# A nanobody against a thermophilic glucose-6-phosphate isomerase family protein

The target was a Terrabacteria group protein, or possibly one domain of it, classed with thermophilic glucose-6-phosphate isomerase and related metalloenzymes.

Target sequence: MENRLFKLSQVAQGDDKEAKKTVVYTSDSTTAAVWVVKPNQFIPTHKHTTSDDLWICIQGTGVVYPEKDKEVPFTKGDMLLSTKDAQHGLKNTGNEDIILVSVIAPFPSDFVGLE

Starting nanobody (VHH, 126 residues): EVQLVESGGGVVQPGGSLRLSCAASGFTFSDYHMYWYRQAAGIERELIASISVKGRAIYVDSVKGRFTISRDNSENTMYLQMNSLRAEDTGLYYCAKYDFPVGPGIEQGQGFKLVWGQGTLVTVSS

Structure prediction before any mutation:
Amino acid sequence: MENRLFKLSQVAQGDDKEAKKTVVYTSDSTTAAVWVVKPNQFIPTHKHTTSDDLWICIQGTGVVYPEKDKEVPFTKGDMLLSTKDAQHGLKNTGNEDIILVSVIAPFPSDFVGLE
Amino acid sequence: EVQLVESGGGVVQPGGSLRLSCAASGFTFSDYHMYWYRQAAGIERELIASISVKGRAIYVDSVKGRFTISRDNSENTMYLQMNSLRAEDTGLYYCAKYDFPVGPGIEQGQGFKLVWGQGTLVTVSS
């Protein structure tokens, strides 16, 4: 299934210095990516001004930051929806890699850092 | 070498119109979503409009109904028609793209990496 079936285990790869985002596929209207976040790494808190970002945790445990000064547990099987202008960030507080899927729609989208 | 060259900026009175162009070279223009950003003095660059490879436009609220983004893939050019201009629209206008096309992904770091043009100045003053 070329360009339709993707094996996330073949896409997901981490980086020793910082959390790594790998795009799976970008269409006319969406982009899907995999984040690998090693223990103590983080995804900087950010927002999108015209798009939703949907995070699906498929491995690991950490915390997300849905509001200023608020930490919420985030673990395998959880989904976080961040609608336009909603901040979102993540820290791996566990001892294994966090692997999460990010779907952004509508795409194209921006990235606005909040830290 | 990827190049994005903006033109069409100038001085206009409130309520006026301008048409910006972004000439692209060094990549397959039709494979990339394209963006207009602007930067007012003392402020970070901000997204104002984007256009997909198939021409679907997205606008931030502050320009909806006044600005129209378009693209001509045969001429490798993106446009921004700006109507009903206001003093708050004054700034440098940049065209931009991400460093990945539509299709299967490429590796990237903690966020999207934008490639920028040099900017064209729009001044709205009475």

The site centred on the target's K20–T26 strand, the S27–S29 loop after it, and a second loop beginning at P106. The binder's CDR3 ran along the strand, while CDR1 and CDR2 met the loops.

At each step, a script made substitutions in the template, meaning the best design so far. All structures and changes in binding were computed, and none was checked by experiment.

## Around the target's D28 and P108 loops

Step 1 made F100I in CDR3, where the phenylalanine had rested against target T26 and F107. This variant was expected to bind more strongly than the starting design, and it became the template. I100 kept T26 but let go of F107, while binder I58 gained target P108 and binder F112 shifted from target F107 to F111. The smaller side chain may have let its neighbours settle better against the loop.

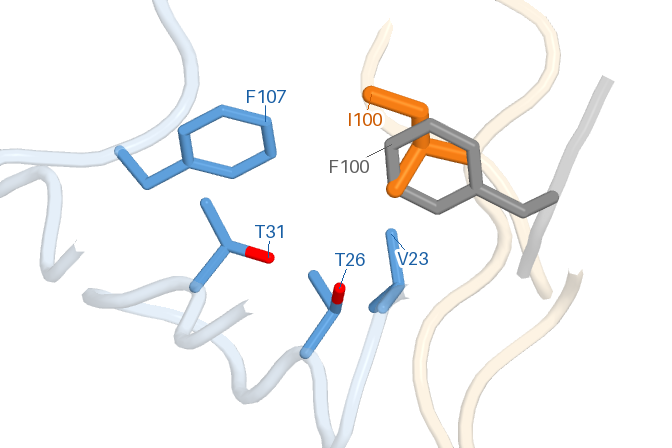
F100I beside target V23, T26 and F107, with the old side chain in gray, the new one in orange and the target's residues in blue. Here and below, any dashes link polar atoms that lie close in one sampled model; the discussion ignores those that don't recur across predictions.

Step 2, S52P, replaced a CDR2 serine that touched and hydrogen-bonded to target D28. Its predicted affinity trailed the template's by a wide margin, and serine stayed. The variant could not be placed reliably on the target. Proline has no hydroxyl to offer D28 and may also have distorted CDR2.

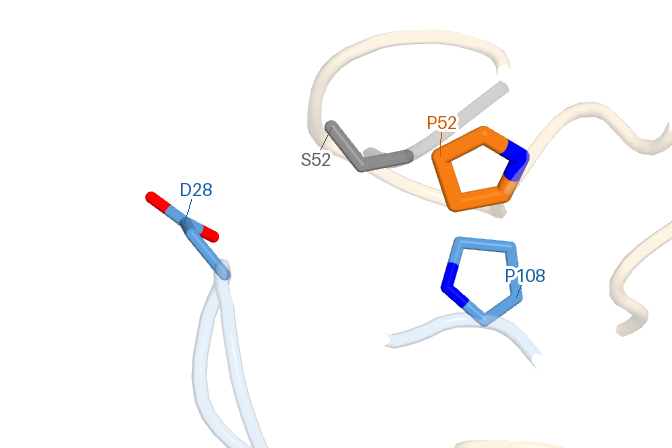
S52P near target D28 and P108.

Step 3 evaluated R56Y in CDR2. The arginine had formed a salt bridge with target D28, touched S29 and hydrogen-bonded to the backbone at D28 and F107. This binder was modelled to bind far more weakly than the template and was dropped. No dependable complex emerged, but tyrosine probably could not reproduce the arginine's hydrogen bonding across both loops.

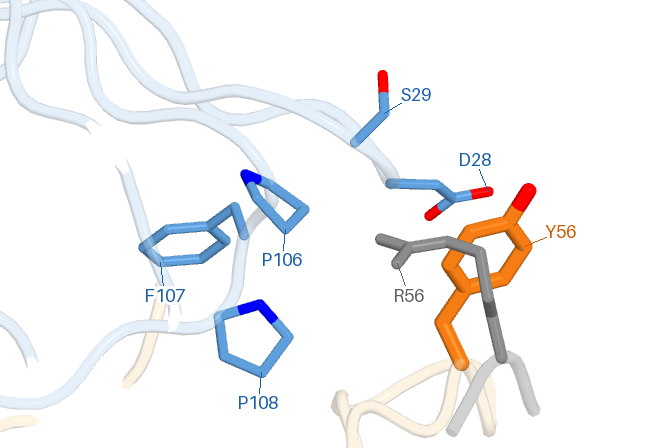
R56Y with target D28, S29 and F107.

Step 4 introduced Y35R, replacing a CDR1 tyrosine that lay against target P108 and S109 and hydrogen-bonded to the S109 backbone. Binding was expected to be much weaker than the template's, so tyrosine was retained. The variant's position on the target was uncertain. A flexible, charged chain was plausibly a poor substitute for an aromatic ring against proline.

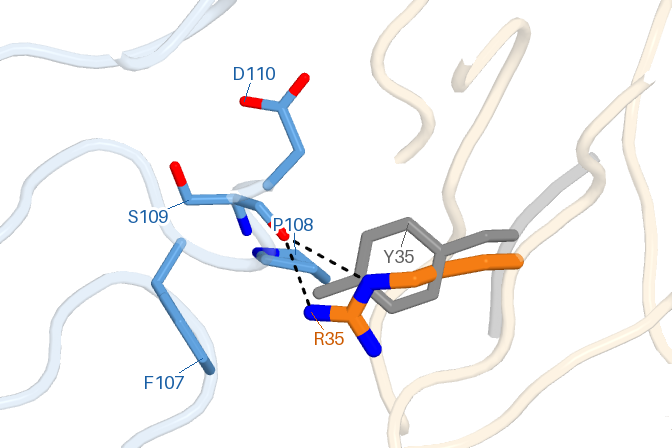
Y35R next to target P108, S109 and D110.

## Along the target's strand and its flanks

Step 5 combined P104V+G105R in CDR3. The proline had touched target N3 and Y25, and the glycine's backbone had paired with target V24. The pair's computed affinity fell below the template's, and neither substitution was kept. V104 met target F6, and R105 reached V11 while pairing with the V23 and V24 backbone, but binder I100 lost target T26. Losing the proline's rigidity may have outweighed the new contacts, though the two effects were not separated.

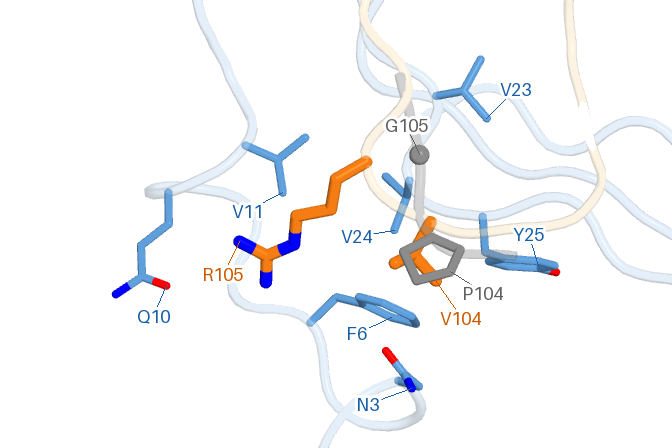
P104V+G105R among target N3, F6, V11, V24 and Y25.

Step 6 evaluated H33Y+G103I+I106D. In CDR1, H33 had hydrogen-bonded to the target's S27 backbone and sat against D28, F107 and P108. In CDR3, G103 and I106 had made backbone hydrogen bonds with target T26 and V23, respectively. This binder was predicted to bind far more weakly than the template and was discarded. With no trustworthy structure, the cause remained open, although crowding at 33 or 103 and a charge near the target's valines were all plausible.

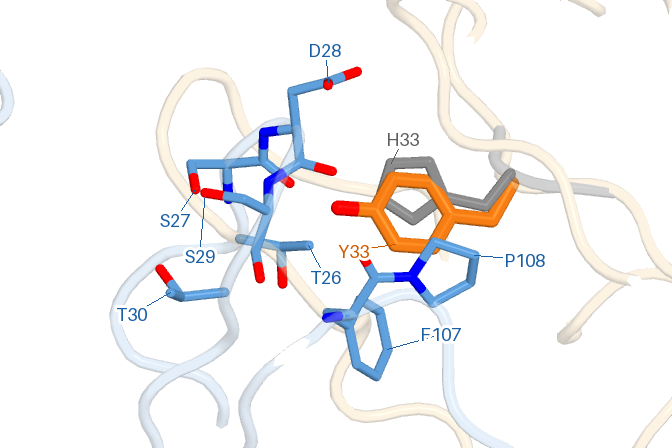
H33Y, with the variant laid onto the earlier design's pose, beside target S27, D28, F107 and P108.

Step 7 made E107Y+G109T in CDR3. The glutamate had formed a salt bridge with target K20, and the glycine's backbone had paired with target K21. Binding was expected to be stronger than the template's, and both substitutions were carried forward. Binder Y107 gave up the salt bridge and paired with the backbone of target V23, while T109 kept the K21 hydrogen bond and also leaned against that lysine. Binder I106 gained target V11, and binder Y98 gained target F107. Tyrosine and threonine both suit extended strands, so together they may have steadied the pairing.

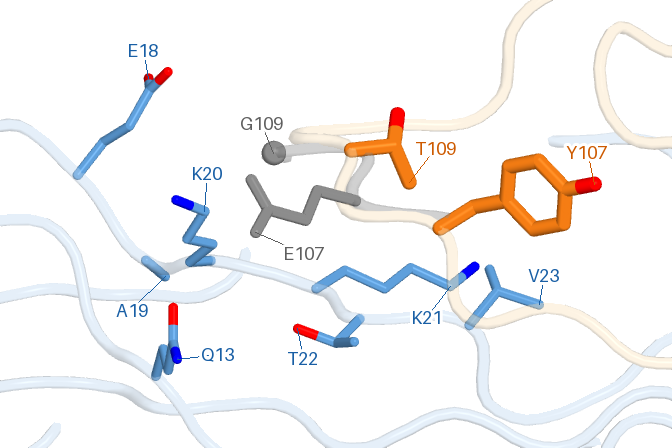
E107Y+G109T along target K20, K21 and V23.

Step 8, I106W, enlarged the CDR3 residue that touched target V11. The predicted affinity lagged far behind the template's, and the change was rejected. Tryptophan reached target T22 and V24 as well as V11, while binder Y98 lost target F107. The bulky ring may have fitted only by shifting the rest of CDR3.

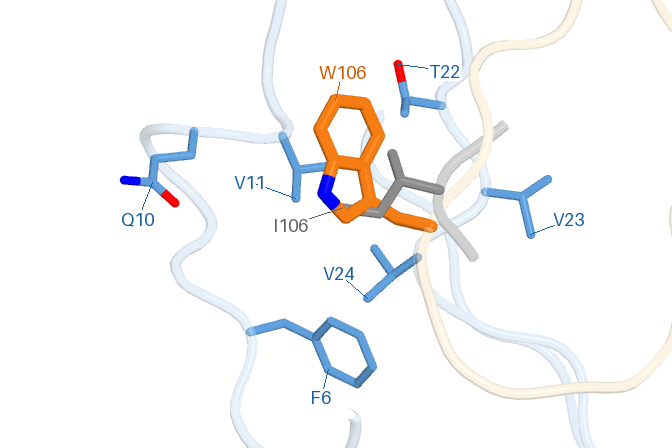
I106W beside target V11, T22 and V24.

Step 9 evaluated G103Y+G105R. Binder G103 had paired with the backbone of target T26, and G105 had only grazed V23–Y25. This binder was computed to bind much more weakly than the template, so both glycines stayed. Y103 kept the backbone bond and R105 remained at the margin, but contacts disappeared between binder S52 and target D28, binder Y98 and target F107, and binder Q108 and target K20. The large side chains seemed to add little locally while disturbing the wider fit.

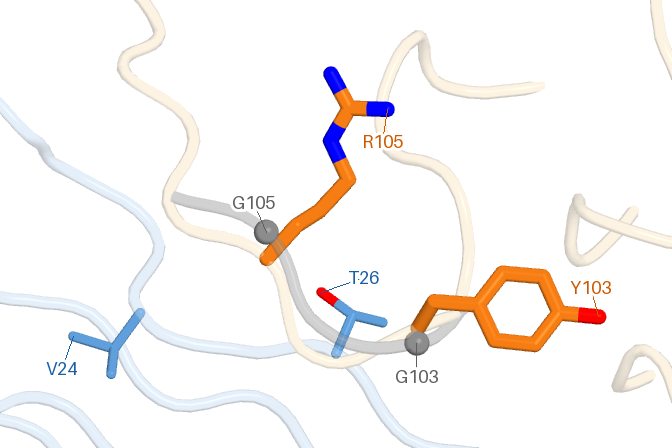
G103Y+G105R with target V24 and T26.

Step 10 combined V53A+I106P+Q108V. In CDR2, V53 had only brushed target D28. In CDR3, I106 had touched target V11, and Q108 had hydrogen-bonded to target Q13 while lying against K20 and T22. This variant was expected to bind more strongly than the template and replaced it. The A53 backbone hydrogen-bonded to D28, binder P106 made little contact, and V108 kept K20. Binder P104 gained target F6 and G105 paired with V24 again, although binder R56 lost its salt bridge. Better backbone positioning was a possible reason, but no single substitution could be credited.

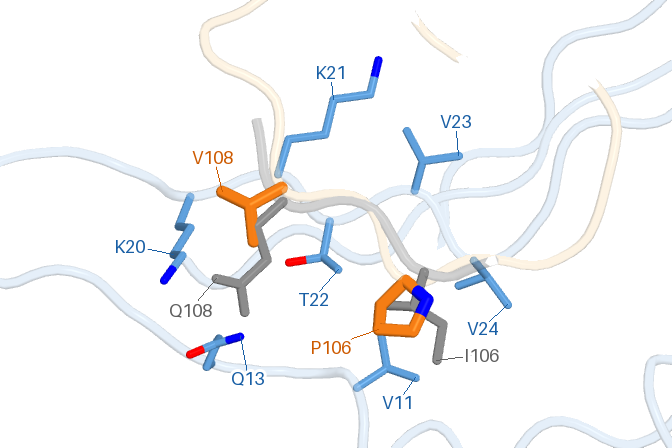
I106P+Q108V near target V11, Q13, K20 and T22.

Step 11, P104Q, replaced the CDR3 proline that rested on target N3 and F6. Its modelled affinity fell far short of the template's, and proline was kept. Glutamine left both partners and only skimmed target V24 and Y25. This lone substitution suggested that the ring supplied useful packing, backbone restraint or both.

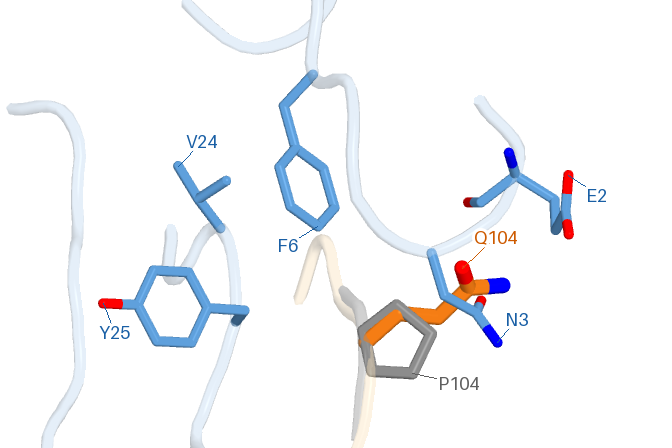
P104Q among target N3, F6, V24 and Y25.

## Across the loops and the strand

Step 12 evaluated H33L+Y35T+P104R. Binder H33 had bridged the target's S27–D28 and F107–P108, Y35 had held P108 and S109, and P104 had touched N3 and F6. This binder was predicted to bind far more weakly than the template and was set aside. L33 kept only F107 and P108, T35 made no lasting contact, and R104 kept only F6. Binder F112 also came away from target S109–F111. A looser hold by CDR1 on the loops probably contributed, alongside the loss of the proline.

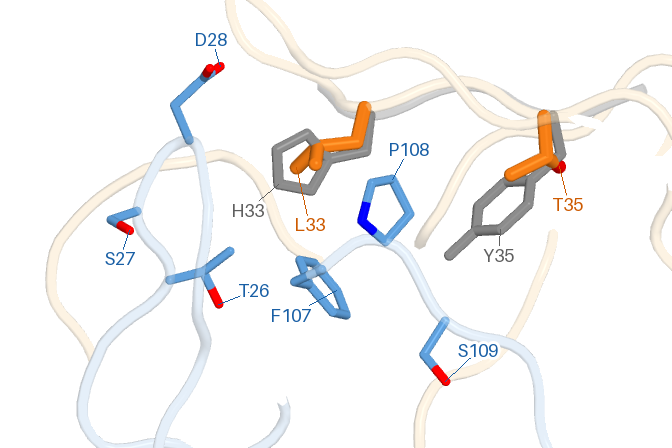
H33L+Y35T facing target S27, D28, F107, P108 and S109.

Step 13 made R56Y+V102L. Binder R56 had hydrogen-bonded to the backbone of target D28 and F107 and touched S29, while binder V102 had touched S27. Binding was expected to be weaker than the template's, and the pair was not adopted. L102 reached target T26 as well as S27, but Y56 merely lay against D28. Because this template already lacked the salt bridge, the arginine's hydrogen bonds were the likelier loss.

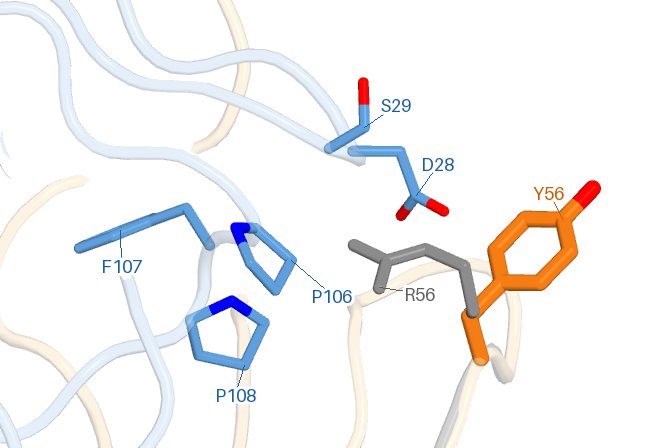
R56Y beside target D28, S29, P106 and F107.

Step 14 paired I51P+G105F. In CDR2, I51 had scarcely reached target P108, and in CDR3, G105 had paired with the backbone of target V24. The predicted affinity trailed that of the template, which stayed unchanged. P51 had no stable contact and F105 lost the backbone bond. Binder R56 regained its salt bridge, but S52 and P104 lost their packing against target D28 and F6, respectively. Either substitution could have bent its loop away from the target.

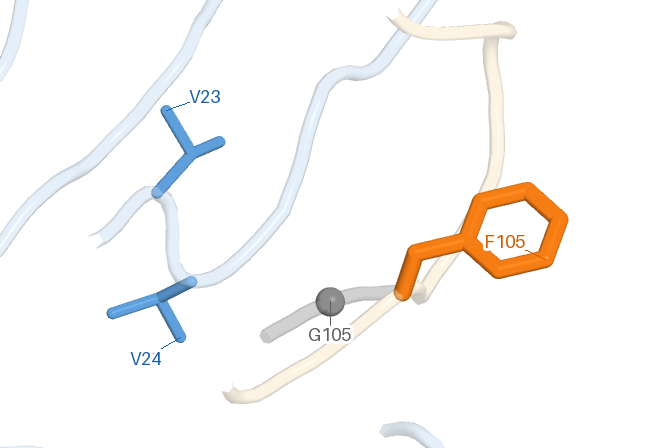
G105F next to target V23 and V24.

Step 15 evaluated H33Q+P104E, replacing the histidine between the target's loops and the proline against target N3 and F6. This binder was computed to bind far more weakly than the template and was dropped. Q33 kept target F107 and P108 but lost S27 and D28, and E104 made only glancing contact with V23 and T26. Both losses resembled earlier ones at these positions, so both may have mattered.

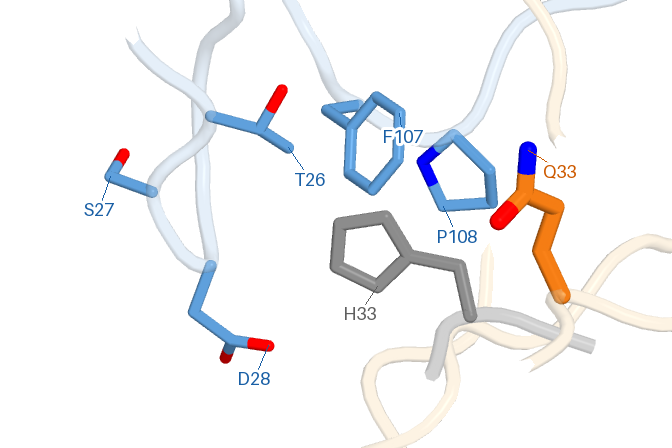
H33Q with target S27, D28, F107 and P108.

## The whole interface

The best design came from step 10 and carried V53A+F100I+I106P+E107Y+Q108V+G109T. It was predicted to bind far more strongly than the starting nanobody, and its interface was modelled with confidence.

Final sequence: EVQLVESGGGVVQPGGSLRLSCAASGFTFSDYHMYWYRQAAGIERELIASISAKGRAIYVDSVKGRFTISRDNSENTMYLQMNSLRAEDTGLYYCAKYDIPVGPGPYVTQGFKLVWGQGTLVTVSS

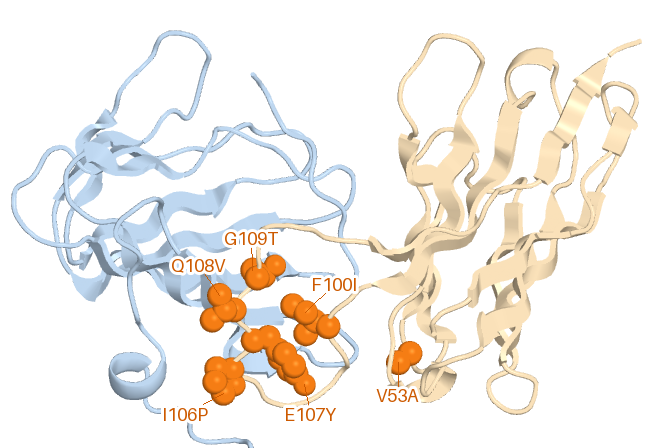
The final complex, with the target in pale blue, the binder in pale orange and the side chains that differ from the start as orange spheres.

At the target's loops, the predictions favored side chains that combined packing with hydrogen bonds. These were binder H33 and R56 spanning both loops, Y35 against target P108 and S109, and a small hydroxyl-bearing S52 beside target D28. Every variant that replaced one of them fared worse.

Along the strand, the predictions favored a CDR3 that paired through its backbone at binder positions 103, 105, 107 and 109. That went with glycines at 103 and 105, proline at 104 against target N3 and F6, and isoleucine rather than phenylalanine at 100. Binder Y107 with T109, and A53 with P106 and V108, were supported only as groups. The predictions argued against replacing P104, putting bulky residues at the two glycines, or placing tryptophan at 106. Salt bridges could be given up, and added contacts did not by themselves improve a design.